# Designing a minibinder against dihydroneopterin aldolase from Nostocales

Target sequence: MLDFGIVSFLPNIIIFSNFTKEYLQETKSQPKVEINAELREMTEDFDFQLENYTIFHHGFTHNININVQYQYVKGIENGQYPDFLKLEQDIKQFLVNYPNETDFWEIINKELAKMLLVKYPQLSSITLKIHVQPDVKVTRPRSSTVTLTRYQQ

Starting binder: MEELEQLLEELEEQREDLEALLELVDLVDQIRSRLERARESRSPAVSRRLTALYQRYSKFTDSVDVDELKEQIRQNRRAIRQVRRMIRASQ

This is the structural model for those sequences.
């Protein structure tokens, strides 16, 4: 018995009085299987709107709204979720720096969607809808909607 | 000798239980984080599914101090190694 000094450490090893055997049995495999199956099967998305953004294009200032919706790749982990405020900032920077003053709104929209999908590999798809408010040249509101899906890049 | 082997079995069972609890804690925390993101979205359908999942499983994790749990796992692993060494030394 003197060779079994480790027996004196049993109280120090079994420190889960906050974790009864009843609790531990409830944490066995069933909850984890159910949670993982739900998370793996879930199609998650996010939706936000950039409102009342002003942009110079076609020789004058336009007021636009942009609806942004995106889906995550399946199996996305907590650390991979993008900050939607950074996406908003990227959109603003892209539009401010857009070089071709003569491109139609749908071309601008398509290039914006491409940039975002390249920059954010954790997205499986993105849908952008640019709403252009009436102005002195075109008195009707108009919009462009683009959906890009990461498929065979 | 056989007392050491019985102790090892008990320590390994404890290890499995503690690690299972830590996995559940991590999964419930993942659900909570996804809920926080979903609430900022204009499309709340995913939020309702996540809320139901969280409500079902958060009861297992509400009282768990994660740092304490991790320390217990570390102590358990050290104890397992020590007992295995004692068993080998007694061959």
């Amino acid at each position: 018995m003197l060779d079994f000094g480790i027996v004196s450490f049993l109280p120090n090893i079994i420190i889960f009085s906050n974790f009864t055997k009843e609790y531990l049995q409830e944490t066995k495999s069933q909850p984890k299987v159910e949670i993982n199956a739900e998370l793996r099967e879930m199609t998650e998305d996010f939706d936000f709107q950039l409102e009342n953004y002003t942009i110079f294009h076609h020789g004058f200032t336009h007021n636009i709204n942009i609806n942004v919706q995106y889906q995550y790749v399946k199996g996305i982990e907590n650390g991979q979720y993008p900050d939607f405020l950074k996406l908003e900032q990227d959109i603003k920077q892209f539009l401010v720096n857009y070089p071709n003053e003569t491109d139609f709104w749908e071309i601008i929209n398509k290039e914006l969607a491409k940039m975002l999908l390249v920059k954010y590999p954790q997205l499986s798809s993105i849908t952008l809808k640019i709403h252009v408010q009436p102005d002195v040249k075109v008195t009707r509101p108009r919009s462009s909607t683009v959906t890009l899906t990461r498929y065979q890049q | 000798m056989e007392e050491l082997e019985q102790l090892l079995e008990e320590l390994e069972e404890q290890r499995e239980d503690l690690e299972a609890l830590l996995e559940l804690v991590d999964l419930v925390d993942q659900i909570r984080s996804r809920l926080e993101r979903a609430r900022e979205s204009r499309s709340p359908a995913v939020s309702r599914r996540l809320t139901a999942l969280y409500q079902r499983y958060s009861k297992f994790t509400d009282s768990v101090d994660v740092d304490e749990l991790k320390e217990q796992i570390r102590q358990n692993r050290r104890a397992i190694r020590q007992v295995r060494r004692m068993i080998r030394a007694s061959q």

The starting binder had three helices. Its first lay along a largely hydrophobic stretch of the target, from L10 to I35, with salt bridges to target K28 and K32. The following loop met the target strand at F46 to Q49, the second helix faced target P31 to M42, and the third reached target I13 to F19.

All structures and binding effects described here were computed, not measured. Each variant was compared with the parent sequence, meaning the best design up to that point.

## The first helix and the central target helix

The first variant changed D to W at position 17, and predicted affinity stayed about level. Binder D17 had formed a salt bridge with target K28 and touched L24. The tryptophan lay against target K21 and Q25 in a shifted pose, so new packing may have offset the lost charge pair. The parent sequence was kept.

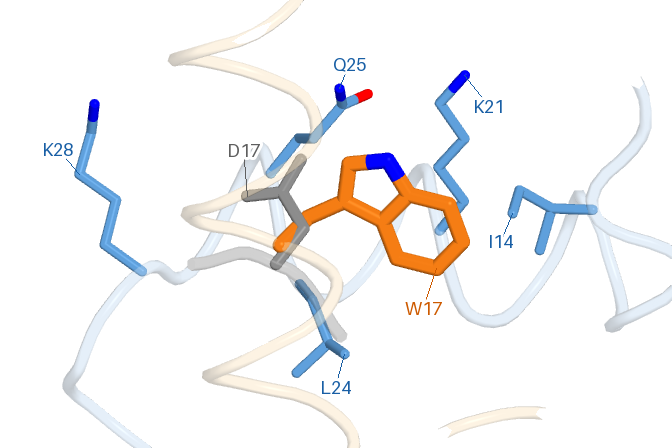
D to W at binder position 17 near target K21, L24, Q25 and K28, with the old side chain gray, the new one orange and target residues blue. Throughout, dashed lines are the polar contacts of just the one model drawn; the description keeps to bonds found in a majority of the models.

Changing R to I at position 34 and E to R at position 40 brought a large predicted loss, and no reliable pose emerged. Binder R34 had paired with target E44 and hydrogen-bonded to Y81 and the I76 backbone, none of which an isoleucine side chain can do. Binder E40 had rested on target F46. Either substitution could have been responsible.

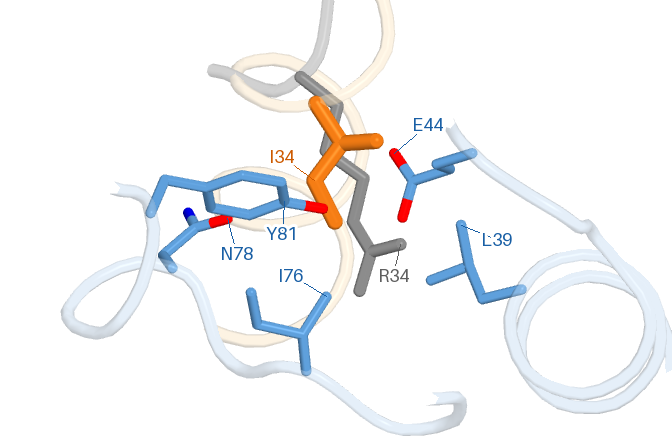
R to I at binder position 34, overlaid on the earlier pose near target E44, I76 and Y81.

With Y to D at position 57, computed binding went down sharply and the binder could not be placed with confidence. The tyrosine had covered target P31 and I35 while hydrogen-bonding to E34. Aspartate probably both removed that cover and put a negative charge beside the target glutamate.

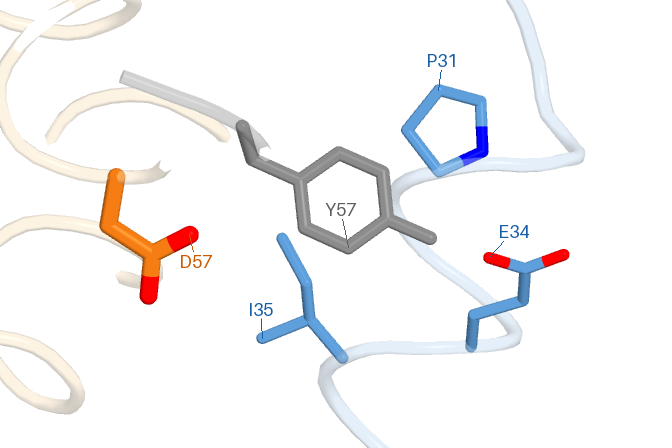
Y to D at binder position 57, overlaid on the earlier pose near target P31, E34 and I35.

## Around the target strand

Substituting E to Q at position 40 made the modelled interaction much stronger. The glutamate had touched target F46, and the glutamine reached F84 as well. A neutral amide likely costs less than a carboxylate to shield from water against aromatic rings. Although binder R34 lost contacts with target I76 and Y81, this variant became the parent sequence.

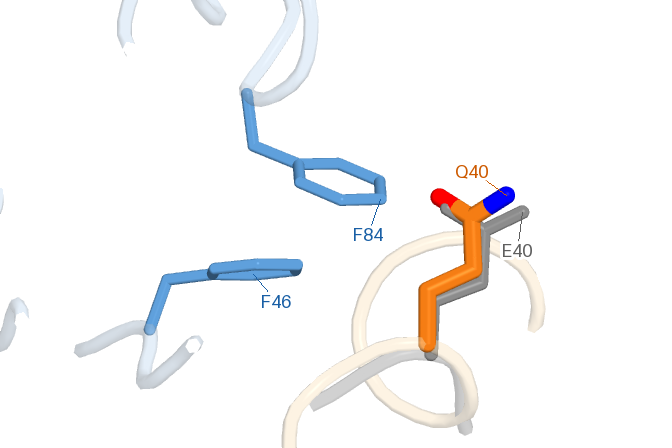
E to Q at binder position 40, beside target F46 and F84.

Predicted affinity rose with V to T at position 46 and L to I at position 53, both in the second helix. Threonine kept valine's packing on target E44 and added hydrogen bonds to D45, including its backbone. Binder I53 still touched target E38 but gave up L39. The new hydrogen bonds are a plausible cause, though neither substitution was tested alone. Both were carried forward.

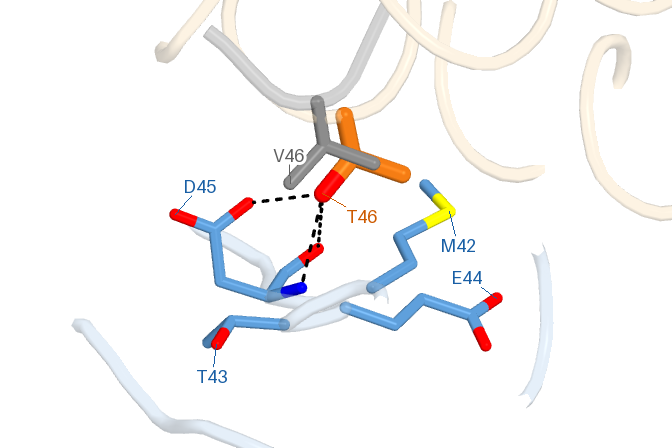
V to T at binder position 46, beside target M42 through D45.

A large predicted loss followed A to H at position 20 with S to N at position 41, leaving no dependable pose. Binder A20 had sat against target K28, while binder S41 had touched target F46 and hydrogen-bonded to the D47 backbone. Either spot may have lacked room for a larger side chain.

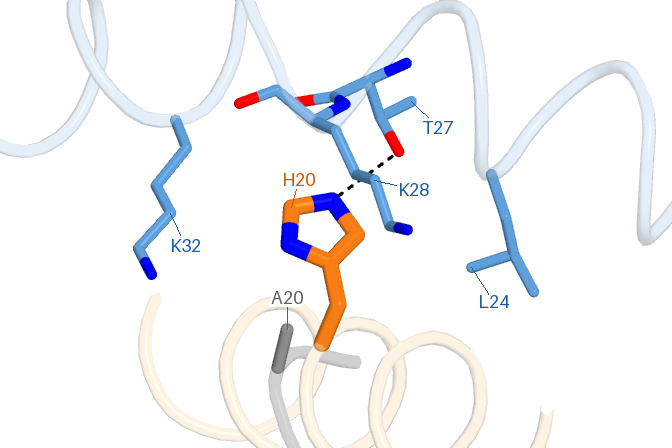
A to H at binder position 20, near target L24, T27, K28 and K32.

## The two ends of the interface

The pair L to K at position 7 and L to M at position 50 left the modelled interaction far weaker. In the first helix, leucine's packing on target L10 gave way to lysine's glancing contact with V7. Methionine kept the second helix against target M42. Elsewhere, binder L21 lost target Y23 and T27, but the contacts did not single out a cause.

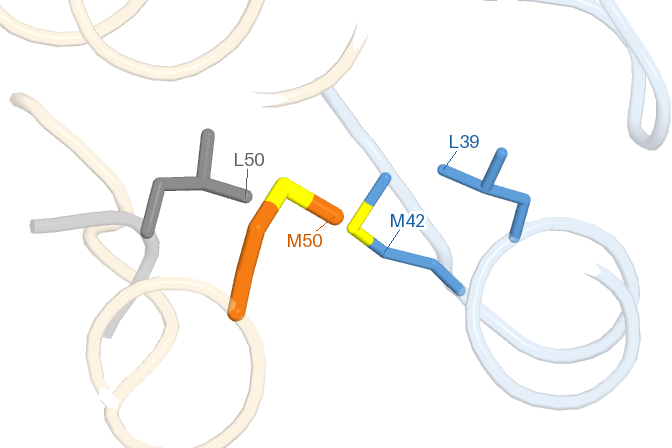
L to M at binder position 50 near target L39 and M42, with the old binder overlaid on the new pose.

Computed binding went down with D to E at position 17 and A to M at position 79. The pose shifted, and binder E17 touched target F16 without keeping the K28 salt bridge. In the third helix, methionine reached target F9 where alanine had only grazed I13. Preserving the charge had not preserved the charge pair.

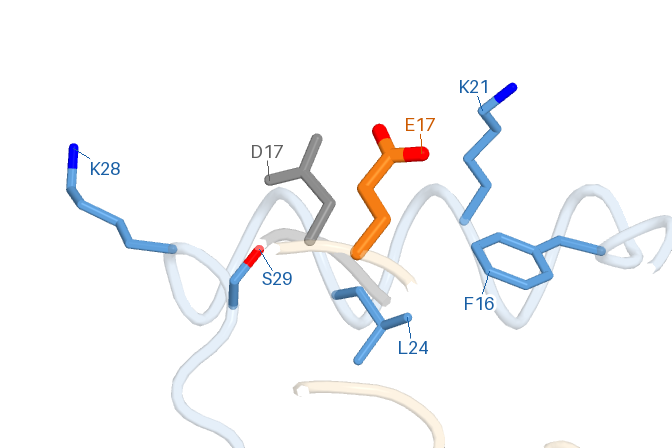
D to E at binder position 17, near target F16, K21, L24 and K28.

Combining L to D at position 7 with R to N at position 42 left predicted affinity essentially unchanged, and the parent sequence stayed. Binder D7 made no lasting target contact. Binder N42 lost arginine's salt bridge to target D47 and its contacts with F48, Q49 and N67, yet kept the backbone-to-backbone hydrogen bond with D47. The loop's backbone may therefore matter more here than its side chain. The result also argued against blaming the earlier loss simply on removing binder L7.

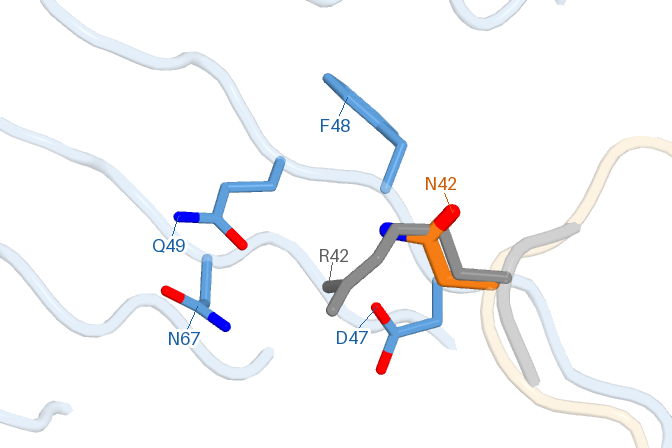
R to N at binder position 42, beside target D47, F48, Q49 and N67.

## The target surface from F9 to K32

When D to W at position 17 was made alone in the current parent sequence, predicted affinity fell. The tryptophan traded target L24 and the K28 salt bridge for I13 and K21. As the pose moved, binder L21 lost target F19 and Y23. The same substitution had been neutral in the starting design, so its effect appeared to depend on the rest of the binder.

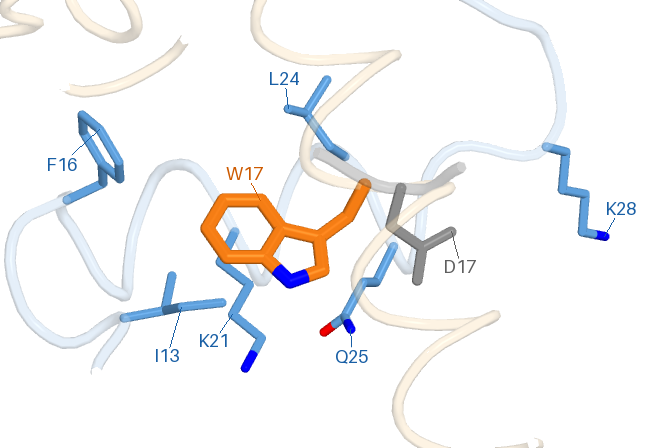
D to W at binder position 17, near target I13, F16, K21 and K28.

The next variant combined Q to E at position 40, S to G at position 41, L to D at position 50 and F to M at position 60. Computed binding dropped steeply, with no trustworthy pose. The set reversed the favorable glutamine, removed the serine side chain beside target F46, put a charge where leucine had met target M42, and replaced the ring resting on target T27. Their separate costs could not be told apart.

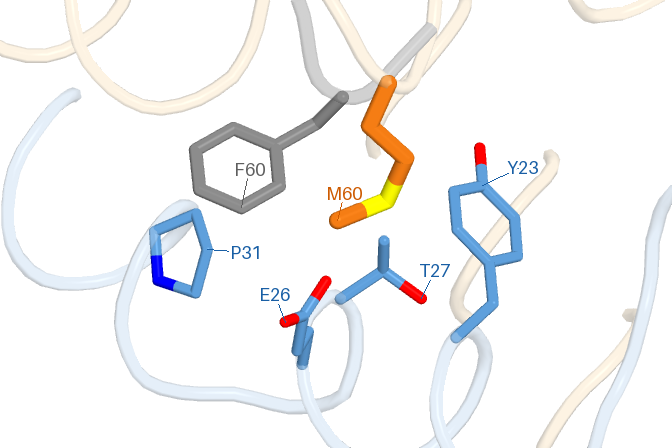
F to M at binder position 60, overlaid on the earlier pose near target Y23, E26, T27 and P31.

Together, D to W at position 17, E to D at position 23, S to A at position 63 and A to S at position 79 gave a predicted gain. In a shifted pose, the tryptophan lay against target F16, K21, L24 and Q25. Binder D23 kept the salt bridge to target K32 and also packed against it. Binder S79 met target F9, and binder A63 brushed target I15. The accompanying substitutions may have let the tryptophan seat more fully, but none could be credited alone. All four entered the parent sequence.

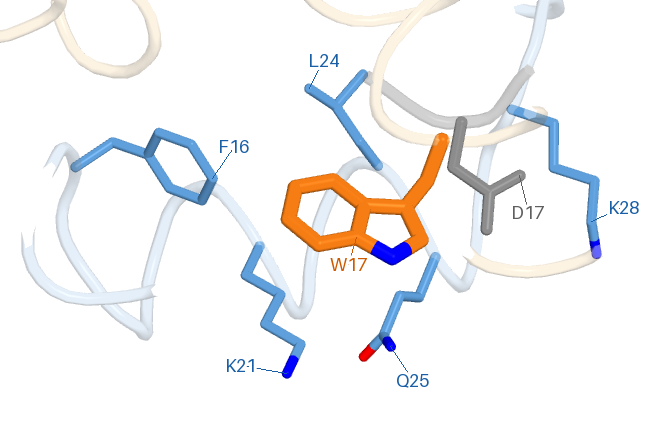
D to W at binder position 17, among target F16, K21, L24, Q25 and K28.

The modelled interaction became much weaker with L to M at position 7 and L to E at position 27. Methionine kept target I6 but lost F9. Glutamate still touched target K32 and I35, with no salt bridge to the lysine, so it may have buried an unpaired charge. Binder W17 also lost target F16.

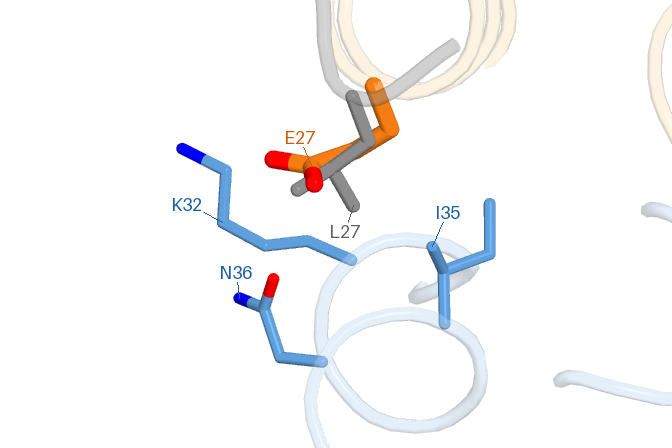
L to E at binder position 27, near target K32, I35 and N36.

Predicted affinity fell a long way with L to F at position 18, I to V at position 31, R to Q at position 56 and K to L at position 59. Binder F18 packed more closely on target F16, while binder W17 lost that contact, suggesting competition between the rings. Position 31 remained marginal. Glutamine gave up arginine's salt bridge to target E38, and leucine lost lysine's contact with target F19.

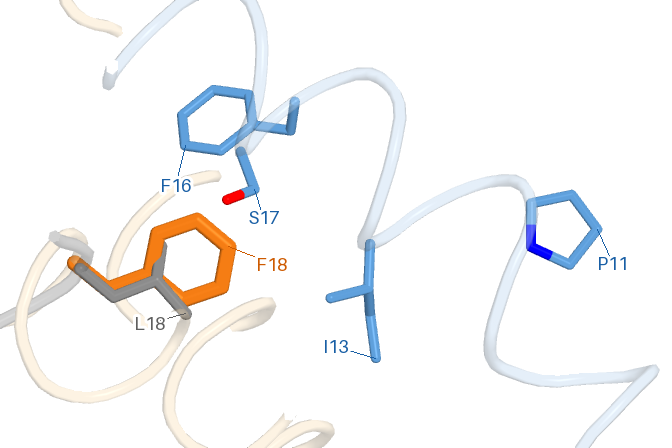
L to F at binder position 18, near target P11, I13, F16 and S17.

Changing L to M at position 7, E to K at position 16, L to F at position 27 and R to M at position 56 produced a large predicted loss and no credible pose. Binder L7 had packed on target I6 and F9. The other substitutions put a positive charge near target K28, added bulk against target K32 and I35, and removed the partner of target E38. Any of these could have contributed.

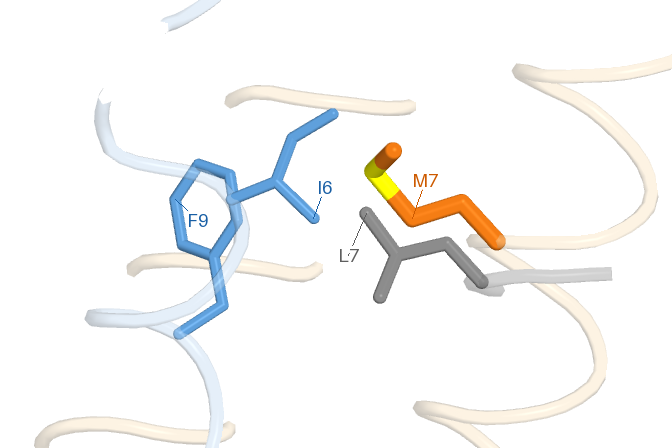
L to M at binder position 7, overlaid on the earlier pose near target I6 and F9.

## The resulting interface

The best design overall carried W17, D23, Q40, T46, I53, A63 and S79. Its interface was modelled with confidence, and its predicted affinity was far above that of the starting binder.

Final binder: MEELEQLLEELEEQREWLEALLDLVDLVDQIRSRLERARQSRSPATSRRLTAIYQRYSKFTDAVDVDELKEQIRQNRRSIRQVRRMIRASQ

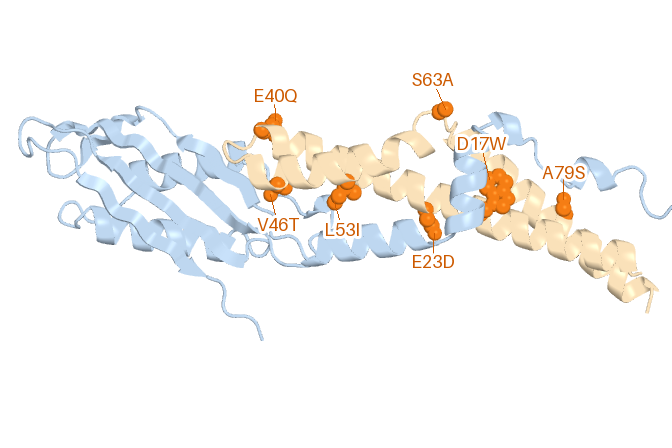
The final complex, with the target pale blue, the binder pale orange and side chains that differ from the start shown as orange spheres.

The clearest preferences in the predictions came from single substitutions. They favored neutral glutamine over glutamate at binder position 40, against target F46 and F84, and tyrosine over aspartate at position 57, covering target P31 and I35 and bonding to E34.

Combined substitutions gave less certain support for threonine at binder position 46 beside target D45, small side chains at 20 and 41, and leucine at 27 and 50, against target I35 and M42. The favored design paired binder R34, R56 and D23 with target E44, E38 and K32, respectively. Position 42 tolerated a shorter side chain with its backbone bond to target D47 intact, and tryptophan at 17 was favored only alongside other changes.

The predictions argued for avoiding acidic side chains on this target's hydrophobic patches, removal of the arginines that meet its glutamates, and extra bulk where the binder already fits closely.